Mutating a minibinder against a long-chain-fatty-acid–CoA ligase

The target is a long-chain-fatty-acid–CoA ligase from Pseudomonadota, and the sequence used here may be just one domain of the enzyme. The binding site combines short helical segments and the loop between them with a neighbouring patch of strand and loop.

Target sequence: MDKDGYIRLVDRKKDMVLVSGFNVFPNEMEDVLAGMDALLESACVGVPDDKTGEAVKVFCVRKDPTVAEEDVIAFCRQKLTAYKVPRHVEFVTELPKSTVGKILRRELRST

Starting design, an 83-residue minibinder: SGELRRTLARILKMGAPAFFKEAIALFKELLNNPRLSDQAYANLREFIRMAQSLSPEEREKKLEFFKDEFAYIVNFVIEDLNQ

This is the structural model for those sequences.
């Protein structure tokens, strides 16, 4: 059921980013960023935005420490439609994870 | 590219009914340009799909969001044409 969307939609509905009522799926964003060789890993969350309800924010762990926010945004511009491109990029040394290795997006949203 | 920038500025000043009519028409014309990147075509098509999914009331409510998307996509197209 995973690629068919049923279980993924149920599990990811609470993680979905709603930009002016349009859906951005964190897994789509994270899959795109997995193709960026300069990054080790990434996580996508929604953050509050007065204009659009939520805005897309990504947290990135850099493999190449010279990577800047504009590099991540430029990479995403070539892979994603306009409203899905991150509004915010934050670089972190590690992502918060559960004991079984799942990224804890809730902890990222509170920052 | 200068003409497209002037068209962008003109359309951004419009209220919702005129903005959506003109933005959709411009983007449909840009889809005929053979020199754009695949991502530019995807952006143009997605904007049109999203805009056409809205009632007139929703268009008024989301006008500023769509103006931001419009400006982004026009600038993306300008970058493609300058390459």

All structures and binding effects described here are computed predictions, and none has been measured in an experiment.

The binder meets the target with its third and fourth helices. On helix 3, Gln39, Asn43 and Glu46 follow the target stretch from Gln78 to Tyr83. Binder Met50, Phe65 and Phe66 gather around target Phe22. Further along helix 4, Glu69 meets target Ala82 and Tyr83, while Tyr72, Phe76 and Glu79 all reach target Arg77. Each trial is made on the best design so far and compared with it.

Trial 1 combines Glu29Arg and Glu69Gln, and the design ranks better. Position 29, on helix 2, has no lasting contact with the target in either form. On helix 4, Gln69 does what the glutamate did, lying against target Ala82 and Tyr83 and hydrogen bonding to the Tyr83 backbone. Both mutations remove negative charge, but the unchanged contacts do not reveal which one helps. Both are carried forward.

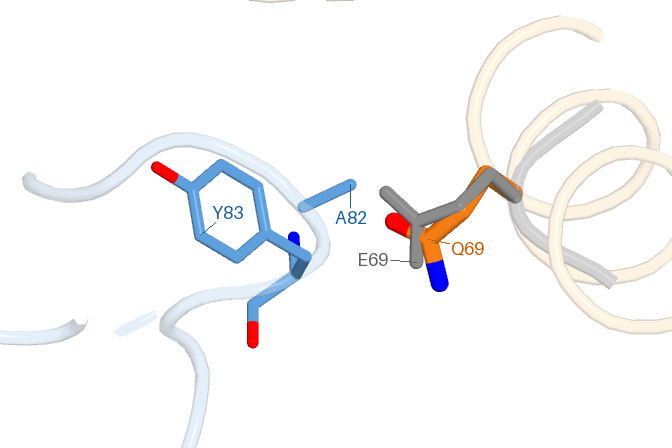
Glu69Gln beside target Ala82 and Tyr83, with the old side chain in gray, the new one in orange and target residues in blue. Each close-up shows one of several predicted models, with close polar atoms joined by dashes; only those that persist from model to model count as bonds in the text.

Trial 2, Phe76Ser with Glu79Leu, is predicted to weaken binding greatly. The phenylalanine rests against target Arg77 and the glutamate forms a salt bridge with it, whereas neither replacement keeps hold of the target. Binder Ile73 also loses its contact with target Ala82. This end of helix 4 appears to loosen, though the trial cannot divide the blame between the two mutations. Neither is kept.

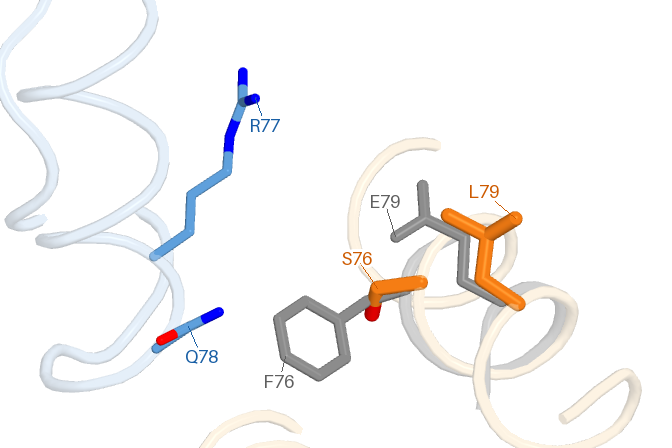
Phe76Ser and Glu79Leu with target Arg77 and Gln78.

In trial 3, Tyr72Leu ranks far worse. The tyrosine on helix 4 hydrogen bonds to target Arg77 and lies against both Arg77 and Ala82. Leucine, shorter and without a ring or hydroxyl, maintains none of this. Binder Phe76 picks up a contact with target Gln78, but the salt bridge from binder Glu79 disappears, suggesting that the tyrosine also helps position the arginine. Tyr72 stays.

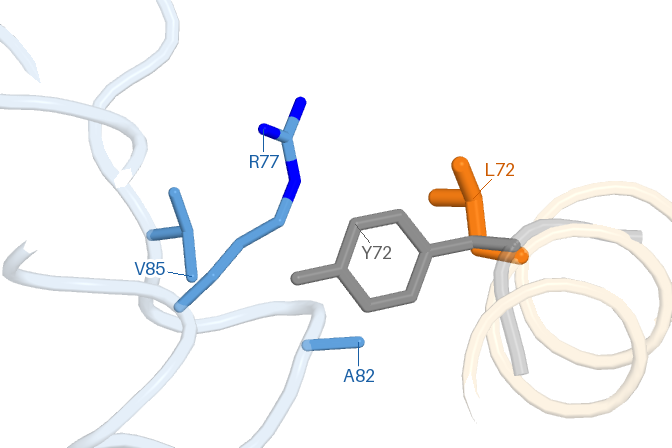
Tyr72Leu with target Arg77, Ala82 and Val85.

Trial 4 makes Glu46Asp, which is predicted to improve binding. From helix 3, the glutamate touches target Thr81 and Tyr83 and hydrogen bonds to Tyr83. Aspartate carries the same charge on a shorter side chain and engages only Thr81, moving the hydrogen bond to that loop residue. The shorter reach may suit the loop in this design, although the contacts alone do not establish why it gains. Asp46 is adopted.

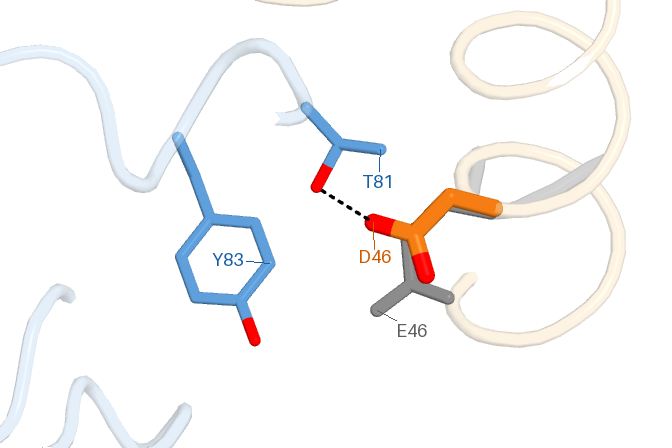
Glu46Asp next to target Thr81 and Tyr83.

Trial 5 pairs Ala42Asn with Phe76Asp and ranks far worse. Beforehand, Ala42 on helix 3 only grazes target Thr81, and Phe76 leans on target Arg77. The mutant cannot be placed reliably on the target, so there are no new contacts to interpret. An aspartate near an arginine might look attractive, but it costs a broad aromatic surface, and the larger residue at 42 could also crowd the target loop. Both are discarded.

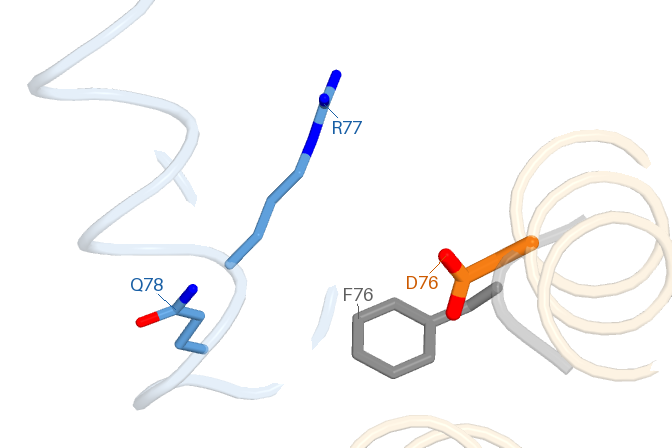
Phe76Asp with target Arg77 and Gln78.

Gln39Ile, in trial 6, is predicted to strengthen binding. The glutamine on helix 3 contacts target Gln78 and Lys79 and hydrogen bonds to the backbone of Leu80. Isoleucine gives up that bond and nestles against all three residues, while binder Asn43 gains a contact with target Thr81. A compact, branched hydrophobic side chain seems to fit better where the target's helix runs into its loop. Ile39 joins the best design so far.

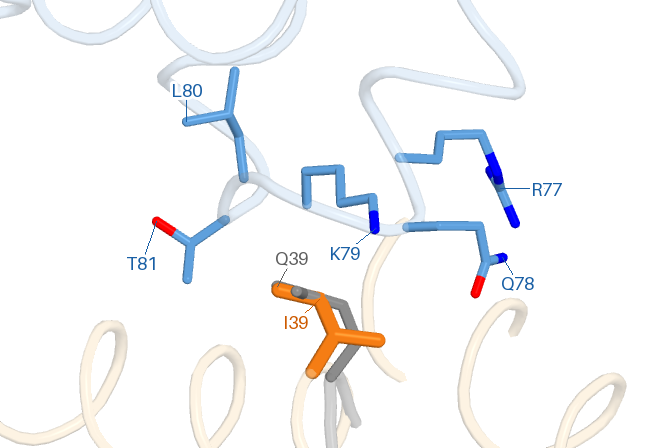
Gln39Ile along the target stretch from Arg77 to Thr81.

Trial 7 makes the reversal Asp46Glu, and the design ranks about the same. Glutamate retains the aspartate's contact and hydrogen bond with target Thr81, and adds a contact with Tyr83 and a salt bridge to Lys84. These extra interactions bring no net gain. The advantage of aspartate in trial 4 may therefore depend on its surroundings, which now include binder Ile39. Asp46 remains.

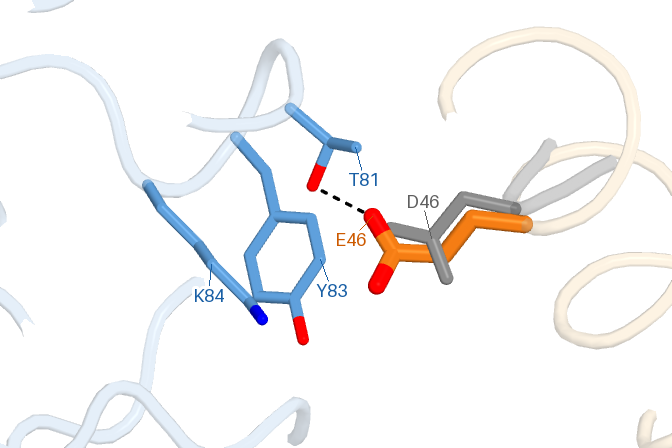
Asp46Glu with target Thr81, Tyr83 and Lys84.

Trial 8, Asn32Gln with Asp46Val, leaves predicted binding essentially unchanged. Neither residue at position 32, on helix 2, holds a contact with the target. Val46 loses the hydrogen bond to target Thr81 but sits against both Thr81 and Tyr83. Nonpolar contact may compensate for the polar bond, which suggests that position 46 does not require an acid. The mutations are not kept.

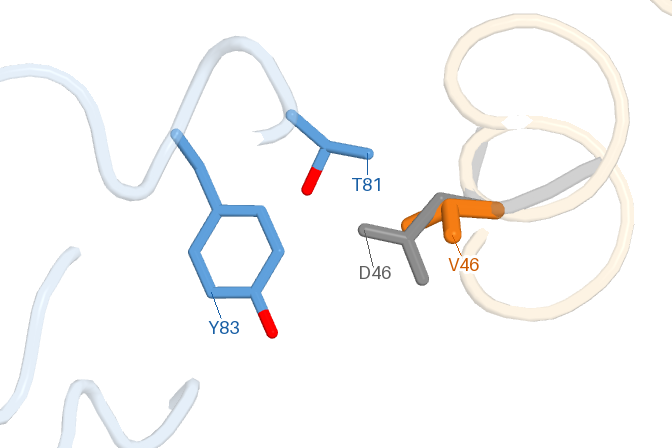
Asp46Val beside target Thr81 and Tyr83.

With Arg49Ser and Glu79Lys, trial 9 ranks level with the best design so far. Arg49 on helix 3 only brushes target Tyr83, and serine loses that touch. Reversing the charge at 79 removes the salt bridge to target Arg77. Unless the two effects cancel, that bridge contributes little, perhaps because water competes well for both charges. This points to Phe76Ser as the likelier cause of the loss in trial 2. Arg49 and Glu79 are retained.

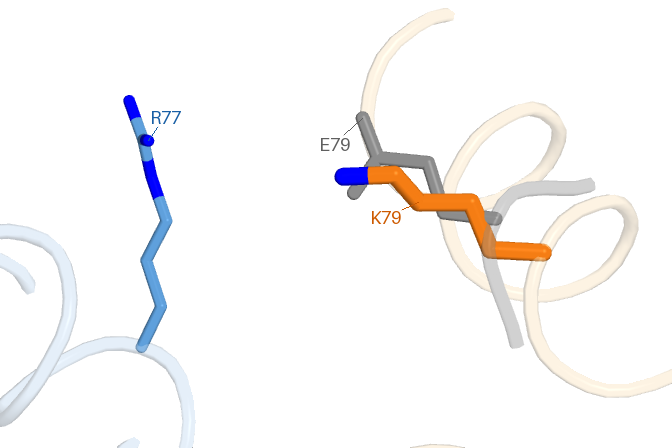
Glu79Lys and target Arg77.

Trial 10 introduces Lys62Leu and Gln69Met, with no clear change in rank. Both lie on helix 4. Leu62 gives up the lysine's hydrogen bond to the backbone of target Ser20 and only skims Ser20 and Phe22. Met69 stays against target Ala82 but loses Tyr83, including the backbone hydrogen bond. Neither bond appears essential, possibly because the polar groups must shed water to form them. Neither mutation is carried forward.

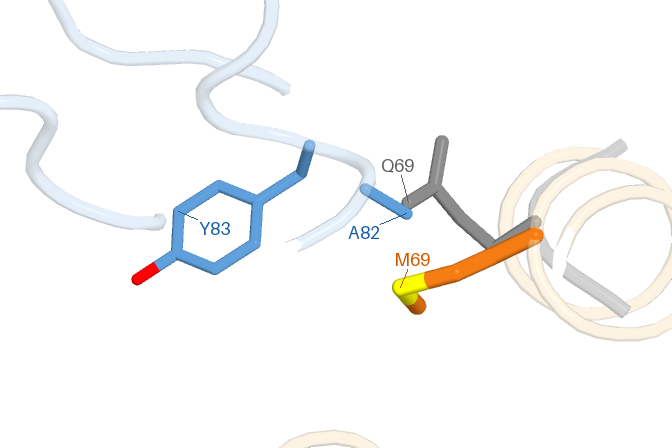
Gln69Met near target Ala82 and Tyr83.

In trial 11, Met50Leu and Phe76Gln together are predicted to impair binding. Leu50 on helix 3 preserves the methionine's contacts with target Phe22 and Tyr83, and binder Lys62 gains one with Phe22. Gln76, however, hardly reaches target Arg77, and the salt bridge from binder Glu79 is lost. The missing ring is the more plausible cause, although a cost from Leu50 cannot be excluded. The pair is dropped.

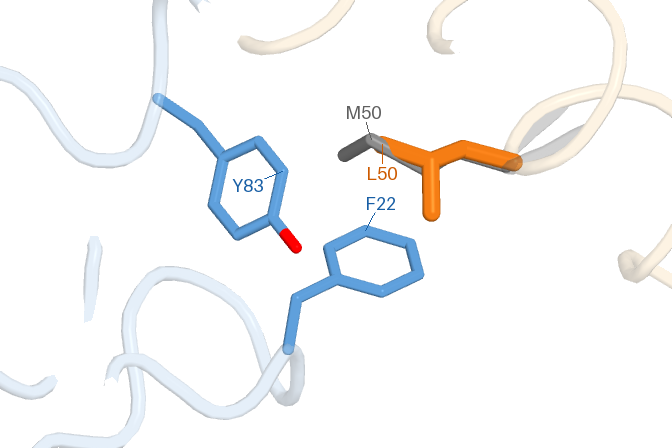
Met50Leu with target Phe22 and Tyr83.

Trial 12 tests Ile39Lys, and the result ranks far worse. Lysine still contacts target Gln78 and Lys79 and adds a hydrogen bond to the Lys79 backbone, but it loses the isoleucine's contact with Leu80. Binder Gln69 also parts from target Ala82. A long, flexible side chain probably fills this spot poorly, and its positive charge may be unwelcome near target Arg77 and Lys79. Ile39 stays.

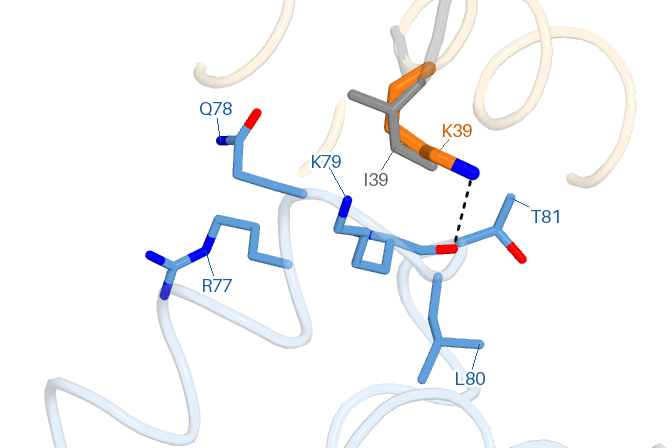
Ile39Lys alongside target residues Arg77 to Thr81.

Lys62Ile and Phe76His make up trial 13, which is predicted to weaken binding sharply. Ile62 exchanges the backbone hydrogen bond to target Ser20 for close contact with Ser20 and Phe22. His76 fails to hold the phenylalanine's place against target Arg77, and binder Glu79 loses its salt bridge. Since a hydrophobic residue at 62 is tolerated in trial 10, the smaller, more polar ring at 76 is the likelier problem. Both are set aside.

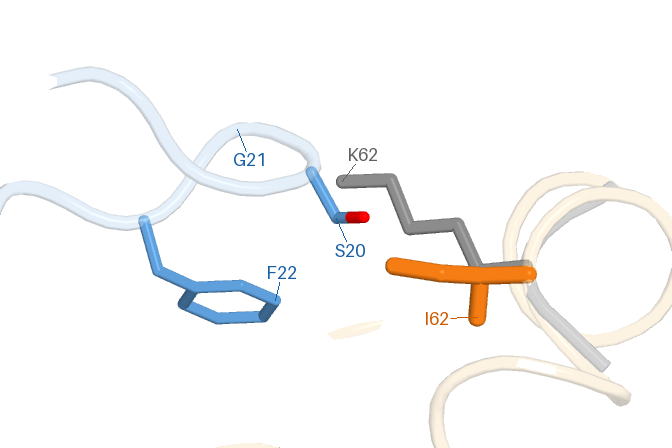
Lys62Ile with target Ser20, Gly21 and Phe22.

Trial 14 makes Ile39Phe, and the design ranks far worse. Phenylalanine touches the same target residues as isoleucine, namely Gln78, Lys79 and Leu80, so the contacts do not explain the drop. One possibility is that a large, flat ring fits awkwardly where a compact side chain sits comfortably. Hydrophobicity alone is apparently not enough here, and Ile39 is retained.

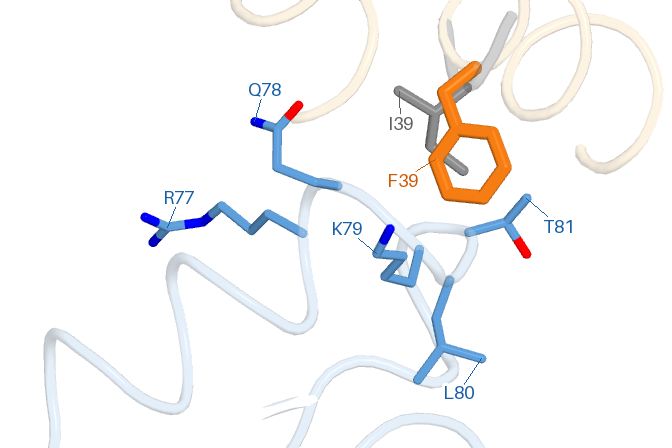
Ile39Phe beside the target segment from Arg77 to Thr81.

In trial 15, Lys62Gln has little effect on predicted binding. Glutamine preserves the hydrogen bond to the backbone of target Ser20 and also rests against that loop residue. A neutral amide can donate a hydrogen bond as lysine does, so the positive charge seems unnecessary, in agreement with trial 10. With nothing gained, Lys62 remains.

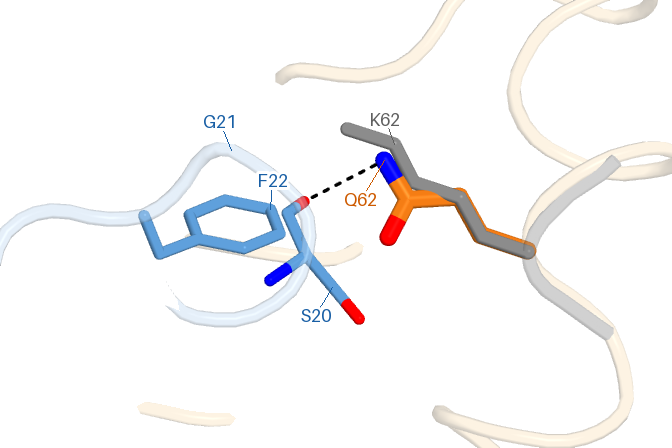
Lys62Gln near target Ser20, Gly21 and Phe22.

Trial 16, Asn43Ser, ranks worse. Like the asparagine on helix 3, serine contacts target Thr81 and hydrogen bonds to the backbone of Ala82, and binder Ile39 even gains a contact with Thr81. The loss is not evident from these contacts. The shorter side chain may make the same bond with poorer geometry or fill less of the space. Asn43 is kept.

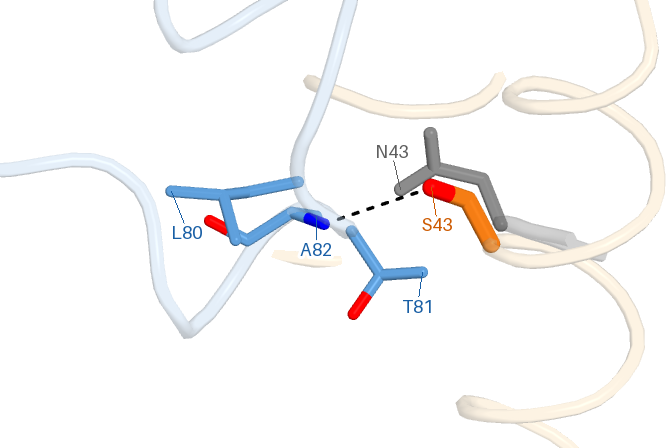
Asn43Ser with target Leu80, Thr81 and Ala82.

The best design overall is the one from trial 6, carrying Glu29Arg, Gln39Ile, Glu46Asp and Glu69Gln. It ranks far better than the starting design, and its interface is predicted with confidence.

Final sequence: SGELRRTLARILKMGAPAFFKEAIALFKRLLNNPRLSDIAYANLRDFIRMAQSLSPEEREKKLEFFKDQFAYIVNFVIEDLNQ

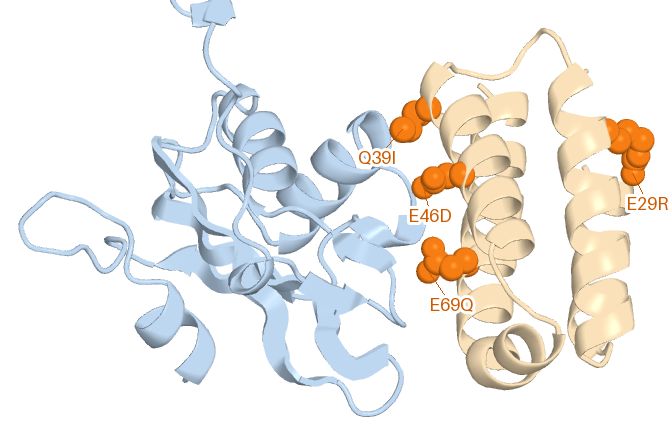
The whole final complex, with the target in pale blue, the binder in pale orange and the side chains that differ from the start as orange spheres.

On helix 3, the predictions favor a close fit to the target stretch from Gln78 to Ala82. Binder position 39 does best with compact, hydrophobic isoleucine, which outranks glutamine, while lysine and phenylalanine each carry a large penalty. At 43, asparagine is preferred to serine for meeting target Thr81 and the Ala82 backbone. Position 46 is more permissive: with Ile39 present, designs bearing aspartate, glutamate or valine rank alike.

On helix 4, the predictions favor large aromatic side chains against target Arg77. The case for Tyr72 rests on a single mutation. The case for Phe76 is consistent but indirect, since serine, aspartate, glutamine and histidine each lose ground alongside a second mutation. Binder Met50, Phe65 and Phe66 provide a hydrophobic patch around target Phe22, though none is tested alone. The polar interactions from binder positions 62, 69 and 79 appear more replaceable. Against this target, the predictions favor keeping Ile39, Asn43, Tyr72 and Phe76, avoiding a positive charge or bulky ring at 39, and avoiding smaller side chains in place of the two aromatics at target Arg77.